# Recognizing an Acidic Helical Surface on ZapA: A Nanobody Case Study

The target was ZapA from Gammaproteobacteria, a cell division protein that associates with the tubulin-like protein FtsZ; the chain shown may be a single domain of it. The binder was a nanobody. Every structure and outcome described here was computed by a structure prediction model, and no assay has tested any of it.

Target sequence: MFESLKSLWKKETRPPEDYDEQSRVLAGEIARLEDELQGNPGNGEIQKALMLTYNRALSVYAKSQTHRQEIDSLFVRIDELRNVIRRNI

The site lay mostly on helices, with a short loop at Asn40 and Pro41. One part was acidic, with Glu34, Asp35, Glu36 and Glu80. Close by lay a greasy patch of Leu37, Leu50, Leu81 and Val84, along with two basic residues, Arg32 and Arg77.

Starting nanobody sequence: QVQLQESGGGLVQAGGSLRLSCTTSGLTSSISRLSWFRQAPGEEREFVGAIDLSSGSTDYADSVKGRFTISRDNAKNTFYLQMNSLKTEDTAVYYCAARNKSNTRLLGGARYWGQGTQVTVSS

This is the structural model for those sequences.
Amino acid sequence: MFESLKSLWKKETRPPEDYDEQSRVLAGEIARLEDELQGNPGNGEIQKALMLTYNRALSVYAKSQTHRQEIDSLFVRIDELRNVIRRNI
Amino acid sequence: QVQLQESGGGLVQAGGSLRLSCTTSGLTSSISRLSWFRQAPGEEREFVGAIDLSSGSTDYADSVKGRFTISRDNAKNTFYLQMNSLKTEDTAVYYCAARNKSNTRLLGGARYWGQGTQVTVSS
């Protein structure tokens, strides 16, 4: 079991720059969507796109050396966005 | 102490160009992004474009992409919005804004705004 797990770890250590680069791209998308929401907070299409992007960012940031520490702030913003969405219903 | 001052607004004919400036002071290391917004009378404030201070990457709203360009002069603490091929629907008060790193709260975050500069595009 232990040797099989080590083999799986090596097989799953694909280029680490993929997660750091993916996180950088997602952070940019988040920043743009947050700016668009700032200008139009009631827009449901922006709200949906931002929620989807936050959820993608949670999984990718968790695997990132450069963005792992940003996960707590991401949860805060997701919670705030849920409140914005609930008020529209 | 973050202060933003817009300038360069005015009257311009459709198809023309105008460059807006935003002079910044007191930017802290927590400021990660400088943005332009605009607001026409009776409308909500609309995102125009932004520059990320660490990477230099720029983003634009679809309505201005290819026509507007953001640039920066760090020596002058100024960032610019170059507006080309102007249309009457670009008429608005233009604001510059600064925001903190991505850990800023969603809508009530620490954002700083200039007072705005009027751009009027005549046909």

In the starting model, the binder's Arg33 and Arg99 formed salt bridges with the target's acids at 34 and 35, and Arg105 formed one with Glu80. Leu106 packed among Glu34, Leu37, Glu80 and Leu81. This design was the first parent; each variant was compared with the parent of its moment.

## 1. Positions 33 and 59

Relative to the parent, serine in place of Arg33 together with glutamine in place of Asp59 seemed, by prediction, to disfavor complex formation strongly. The parent was retained. In it, Arg33 (CDR1) packed on the target's Ala31 and Asp35 and formed a salt bridge with Asp35, while Asp59 (CDR2) packed on Arg32. The variant gave no reliable interface. Both mutations removed a charge facing an opposite one, which may be why.

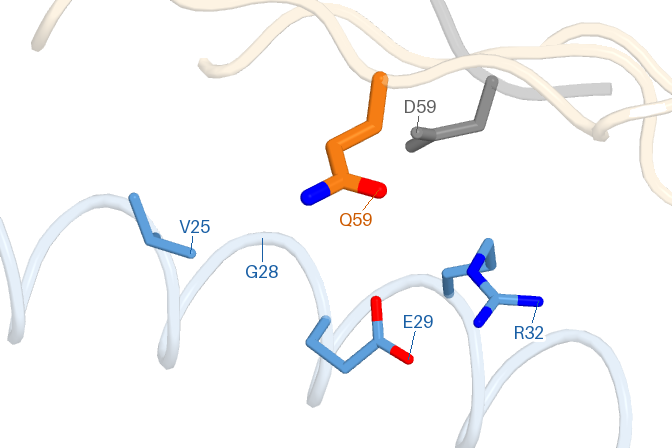
Close-up of glutamine (orange) in place of Asp59 (gray), with the target's Val25, Gly28, Glu29 and Arg32 in blue. Dashes in these pictures mark polar contacts in a single prediction; only those that persist from model to model count as bonds in the text.

## 2. Positions 33, 35 and 105

Next to the parent, the variant with tyrosine in place of Arg33, glutamate in place of Ser35 and tyrosine in place of Arg105 was predicted to bind the target much worse. It was set aside. The parent's Ser35 (CDR1) hydrogen-bonded to the target's Asp35, and Arg105 (CDR3) formed a salt bridge with Glu80. No dependable placement emerged for the variant. Two positive charges had gone and a negative one had arrived, a poor match, presumably, for an acidic surface.

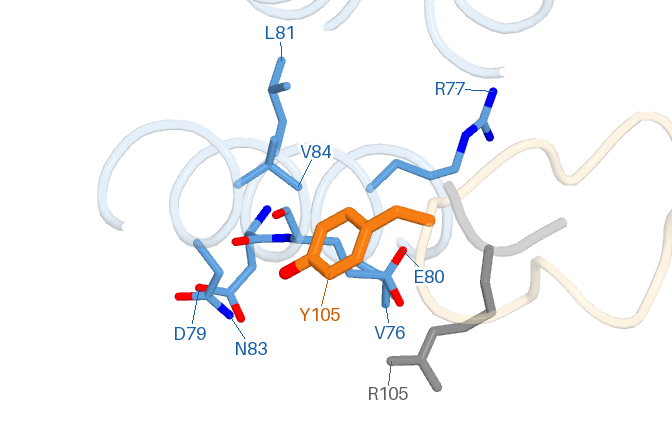
Close-up of tyrosine in place of Arg105, the variant laid onto the earlier design's pose, with the target's Val76, Arg77, Asp79, Glu80, Leu81, Asn83 and Val84.

## 3. Positions 33 and 103

Bearing phenylalanine in place of Arg33 and histidine in place of Asn103, the binder was predicted to bind the target much less strongly, so the parent stood. Asn103 (CDR3) had made only marginal contact with the target's Glu70, Ser73 and Arg77, whereas Arg33 held its salt bridge with Asp35. The model found no trustworthy interface. Phenylalanine has bulk but no charge to offer Asp35, a likely weakness, although the two mutations were not separated.

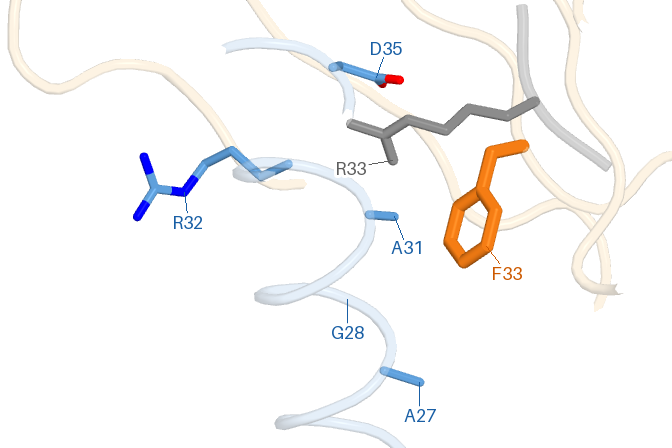
Close-up of phenylalanine in place of Arg33, with the target's Ala27, Gly28, Ala31, Arg32 and Asp35.

## 4. Positions 102 and 104

The variant with tryptophan in place of Ser102 and tyrosine in place of Thr104 showed essentially unchanged predicted binding, and neither mutation was carried forward. Both sites are in CDR3. The backbone of Ser102 had hydrogen-bonded to the target's Arg77; Trp102 made no lasting contact. Tyr104, however, packed on Arg77, which Thr104 had hardly reached. One contact with Arg77 may simply have made up for the other.

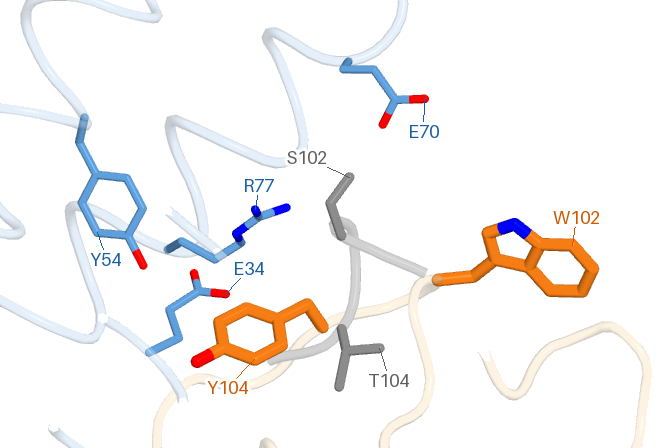
Close-up of tyrosine in place of Thr104 and tryptophan in place of Ser102, with the target's Glu34, Tyr54, Glu70 and Arg77.

## 5. Positions 102 and 107

Relative to the parent, histidine in place of Ser102 with phenylalanine in place of Leu107 seemed, by prediction, to favor complex formation. Both mutations were carried forward in a new parent. His102 hydrogen-bonded to the target's Glu70 and packed on it. Phe107 (CDR3) packed on Leu37, Gln38, Pro41 and Val84, where Leu107 had made only slight contact. Arg111 lost its packing on Gln38. The larger aromatic ring probably covered the greasy patch more fully, but the share owed to each mutation is unknown.

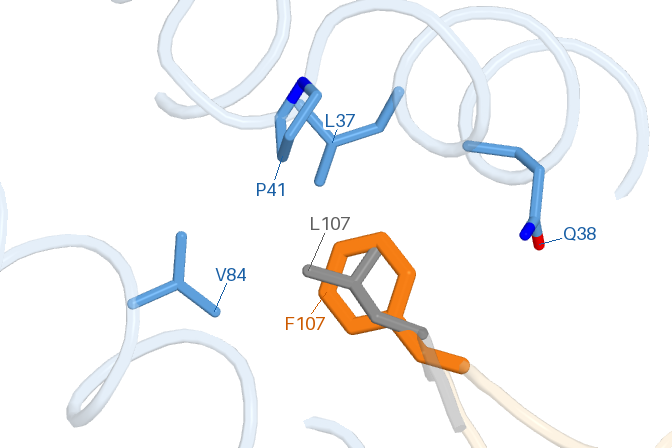
Close-up of phenylalanine in place of Leu107, with the target's Leu37, Gln38, Pro41 and Val84.

## 6. Positions 106 and 111

Next to the parent, the variant with phenylalanine in place of Leu106 and tyrosine in place of Arg111 was predicted to bind the target better, and it became the parent. Phe106 kept the backbone hydrogen bond to the target's Glu80 and packed on Glu34, but gave up Leu106's packing on Leu37, Glu80 and Leu81. Tyr111 exchanged the arginine's salt bridge with Asp35 for a hydrogen bond and packed on Gln38. Tyrosine can pair polarity with an aromatic surface, which may have suited this mixed spot.

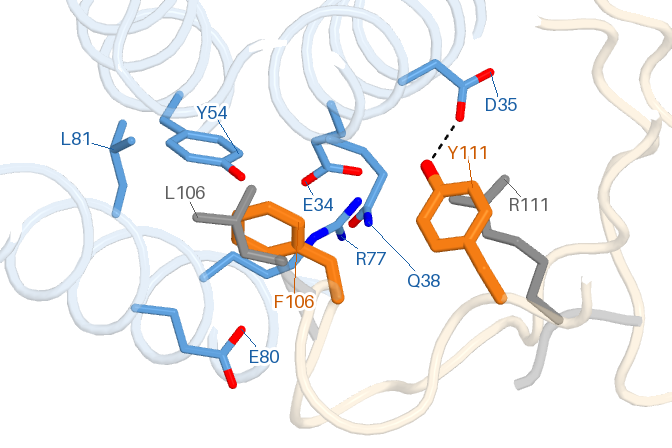
Close-up of phenylalanine in place of Leu106 and tyrosine in place of Arg111, with the target's Glu34, Asp35, Gln38, Tyr54, Arg77, Glu80 and Leu81.

## 7. Positions 35, 103 and 111

Bearing aspartate in place of Ser35, threonine in place of Asn103 and phenylalanine in place of Tyr111, the binder was predicted to bind the target much less strongly. The parent remained. Its Ser35 and Tyr111 had both hydrogen-bonded to the target's Asp35, while Asn103 had no steady contact. The variant's interface could not be modelled with confidence. An aspartate set near the target's own Asp35 would be expected to repel it.

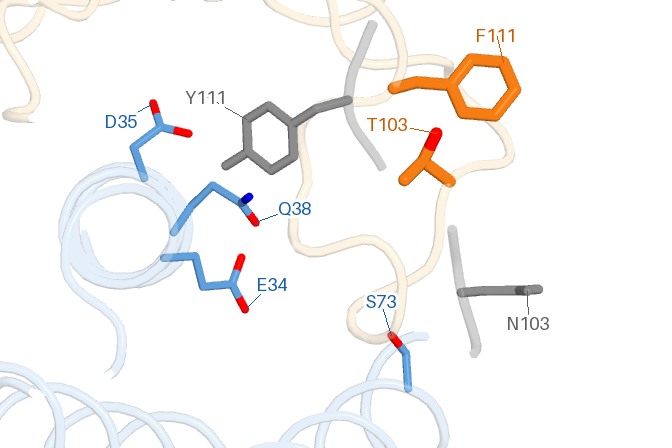
Close-up of phenylalanine in place of Tyr111 and threonine in place of Asn103, the variant laid onto the earlier design's pose, with the target's Glu34, Asp35, Gln38 and Ser73.

## 8. Positions 35, 59 and 107

The variant with arginine in place of Ser35, glutamate in place of Asp59 and glycine in place of Phe107 showed much poorer predicted binding, and none of its mutations was kept. In the parent, Ser35 hydrogen-bonded to the target's Asp35, Asp59 packed on Arg32, and Phe107 packed on Leu37 and Val84. No convincing pose replaced these contacts. Glycine has no side chain with which to cover the greasy patch, a plausible part of the loss.

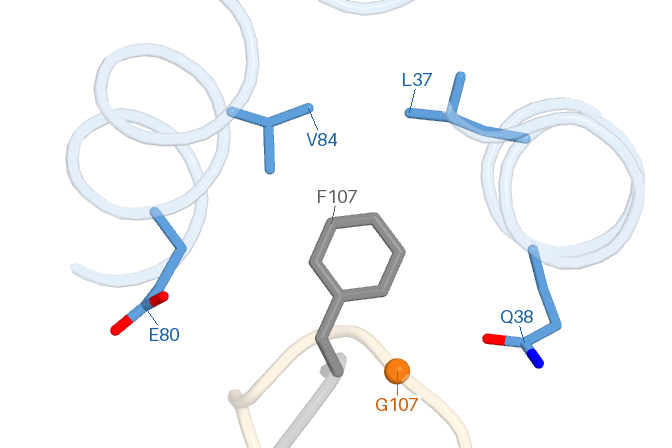
Close-up of glycine in place of Phe107, with the target's Leu37, Gln38, Glu80 and Val84.

## 9. Positions 33 and 59

Relative to the parent, alanine in place of Arg33 with glutamate in place of Asp59 seemed, by prediction, to disfavor complex formation strongly. The parent was unchanged. Glutamate preserved the negative charge near the target's Arg32, but alanine could not form Arg33's salt bridge with Asp35. That missing charge may account for much of the result, though the pair was tested only together and yielded no reliable interface.

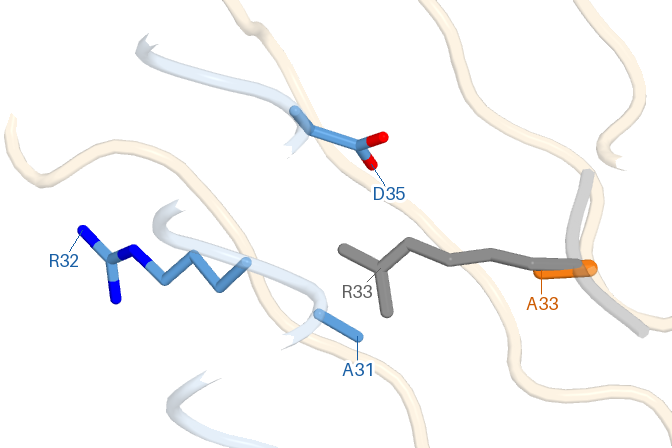
Close-up of alanine in place of Arg33, the variant laid onto the earlier design's pose, with the target's Ala31, Arg32 and Asp35.

## 10. Positions 35 and 50

Next to the parent, the variant with leucine in place of Ser35 and proline in place of Ala50 was predicted to bind the target worse, and it was not adopted. Leu35 packed on the target's Asp35 but lost the serine's hydrogen bond to it. Ala50 (CDR2) had only grazed Asp35, and Pro50 made no steady contact. Arg33 also stopped packing on Ala31. A greasy side chain is probably a poor partner for a carboxylate.

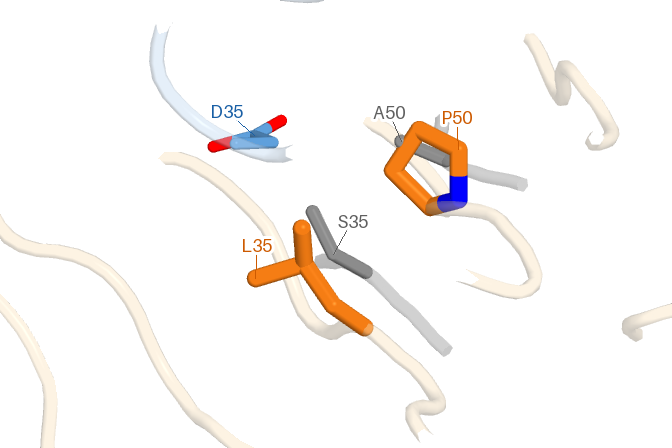
Close-up of leucine in place of Ser35 and proline in place of Ala50, with the target's Asp35.

## 11. Positions 59 and 106

Bearing tyrosine in place of Asp59 and tyrosine in place of Phe106, the binder was predicted to bind the target much less strongly, leaving the parent in place. Tyr59 looked well engaged, packing on the target's Ala31 and Arg32 and hydrogen-bonding to Asp35. Tyr106 kept only a faint contact with Glu80, losing the packing on Glu34 and the backbone hydrogen bond. Framework contacts with Gly39 and Asn40 also disappeared. The gains at 59 evidently did not compensate.

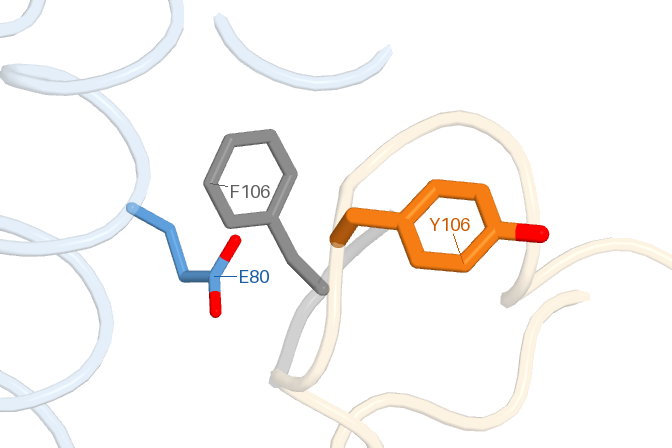
Close-up of tyrosine in place of Phe106, the old binder laid onto the new pose, with the target's Glu80.

## 12. Positions 99 and 111

The variant with glutamate in place of Arg99 and leucine in place of Tyr111 showed much poorer predicted binding, and the parent was kept. Arg99 (CDR3) had formed salt bridges with the target's Glu34 and Asp35, despite lying near the like-charged Arg77. Tyr111 had hydrogen-bonded to Asp35 and packed on Gln38. No firm interface was predicted for the variant. Glutamate would turn attraction to those acids into repulsion, a likely contributor.

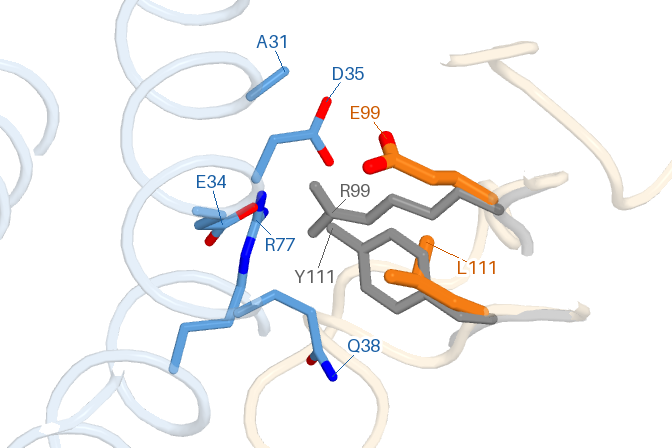
Close-up of glutamate in place of Arg99 and leucine in place of Tyr111, the variant laid onto the earlier design's pose, with the target's Ala31, Glu34, Asp35, Gln38 and Arg77.

## 13. Positions 59 and 106

Relative to the parent, asparagine in place of Asp59 with tyrosine in place of Phe106 seemed, by prediction, to disfavor complex formation strongly. Neither mutation was retained. Asn59 still packed on the target's Arg32, but Tyr106 again had little more than a brush with Glu80. Tyr60 lost its backbone hydrogen bond to Arg32, and the contacts with Gly39 and Asn40 vanished. The weakened hold at 106 is a reasonable suspect, though position 59 had changed too.

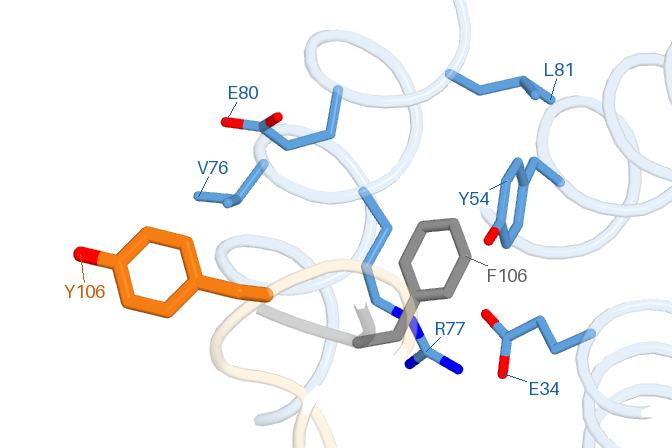
Close-up of tyrosine in place of Phe106, with the target's Glu34, Tyr54, Val76, Arg77, Glu80 and Leu81.

## 14. Positions 33 and 111

Next to the parent, the variant with glutamate in place of Arg33 and asparagine in place of Tyr111 was predicted to bind the target much worse, and it was dropped. Both parent residues had engaged the target's Asp35, Arg33 by a salt bridge and Tyr111 by a hydrogen bond. The variant had no credible pose. Glutamate would place like charge against Asp35, which probably hurt.

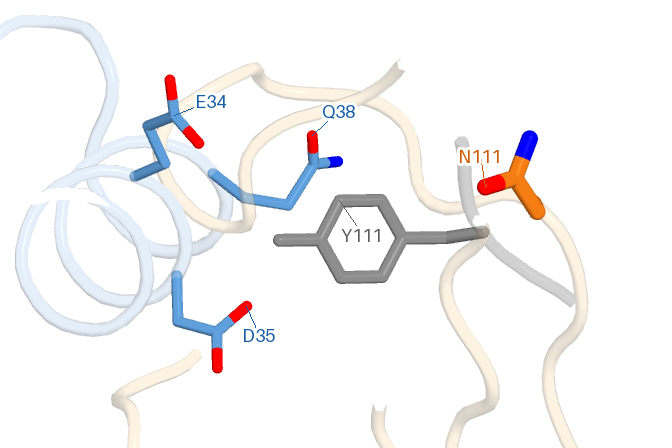
Close-up of asparagine in place of Tyr111, the variant laid onto the earlier design's pose, with the target's Glu34, Asp35 and Gln38.

## 15. Positions 99, 104 and 107

Bearing glutamine in place of Arg99, isoleucine in place of Thr104 and leucine in place of Phe107, the binder was predicted to bind the target much less strongly. The parent held. Gln99 hydrogen-bonded to the target's Glu34 but could not form the arginine's salt bridges. Ile104 gained packing on Val76, while Leu107 packed on Val84 alone, without Leu37. Lost charge and reduced greasy cover may both have mattered.

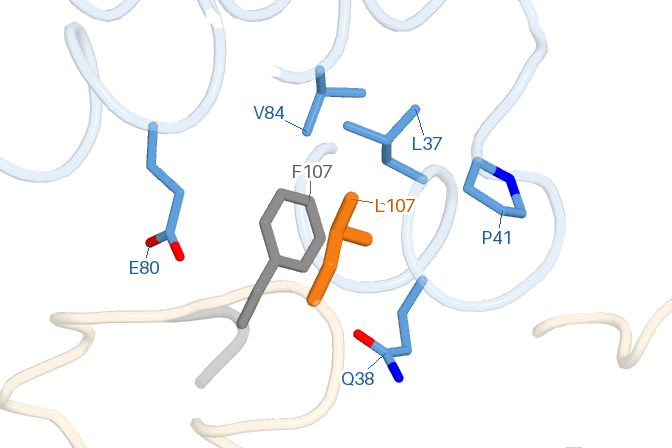
Close-up of leucine in place of Phe107, with the target's Leu37, Gln38, Pro41, Glu80 and Val84.

## 16. Positions 53, 103 and 106

The variant with valine in place of Leu53, serine in place of Asn103 and leucine in place of Phe106 showed better predicted binding, and all three mutations were adopted. Neither position 53 (CDR2) nor 103 had a steady contact before or after. Leu106 packed on the target's Glu34, Leu37, Leu50, Arg77, Glu80 and Leu81, with backbone hydrogen bonds to Gln38 and Glu80. Arg99 lost its salt bridge with Glu34. Leucine's shape probably suited this pocket better than the flat ring, though the mutations were not isolated.

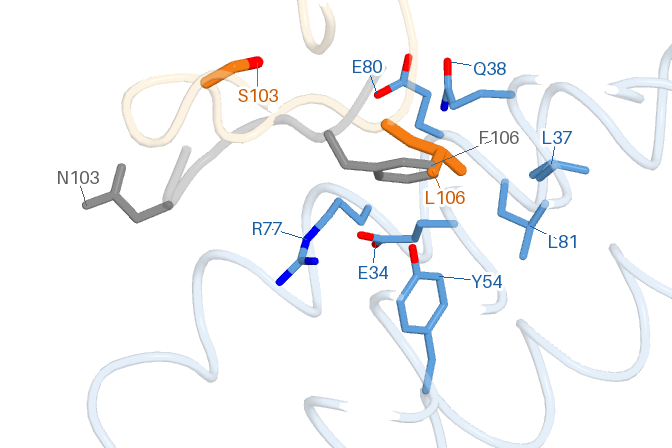
Close-up of leucine in place of Phe106 and serine in place of Asn103, with the target's Glu34, Leu37, Gln38, Tyr54, Arg77, Glu80 and Leu81.

## The final design

This last variant was the best overall, with predicted binding far better than the starting design's. It differed from the start by Val53, His102, Ser103, Phe107 and Tyr111; position 106 had returned to leucine.

Final nanobody sequence: QVQLQESGGGLVQAGGSLRLSCTTSGLTSSISRLSWFRQAPGEEREFVGAIDVSSGSTDYADSVKGRFTISRDNAKNTFYLQMNSLKTEDTAVYYCAARNKHSTRLFGGAYYWGQGTQVTVSS

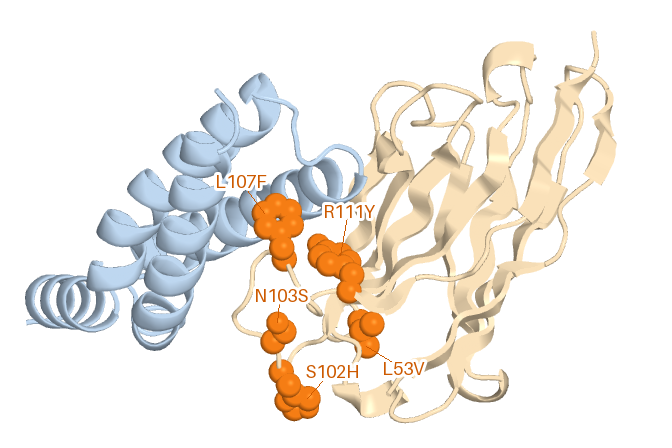
The whole final complex, with the target in pale blue, the binder in pale orange, and the side chains that differ from the start shown as orange spheres.

## What this target wants from a binder

The predictions favor positive charge against the target's acids. Arg33 faced Asp35, and all five replacements tried there fell in much poorer variants, always alongside other mutations. Arg105, facing Glu80, was replaced only once, in company, with a similar result. Arg99 also seems worth keeping, though its salt bridges were absent from the final model.

Position 35 favored a small polar residue: serine outperformed acidic, basic and greasy alternatives, each tested in combination. At 111, tyrosine combined a hydrogen bond to Asp35 with packing on Gln38, and variants with phenylalanine, leucine or asparagine there fared much worse. Asp59, beside Arg32, is also best left alone, though no variant tested it by itself.

The greasy patch favored leucine at 106 and phenylalanine at 107. Tyrosine at 106 twice accompanied a large predicted loss, as did glycine or leucine once each in place of Phe107. Position 104 looked more tolerant, since tyrosine there, paired with Trp102, was roughly neutral. Above all, the predictions advise against placing acidic side chains opposite Glu34 and Asp35, and against trading the central arginines for neutral residues.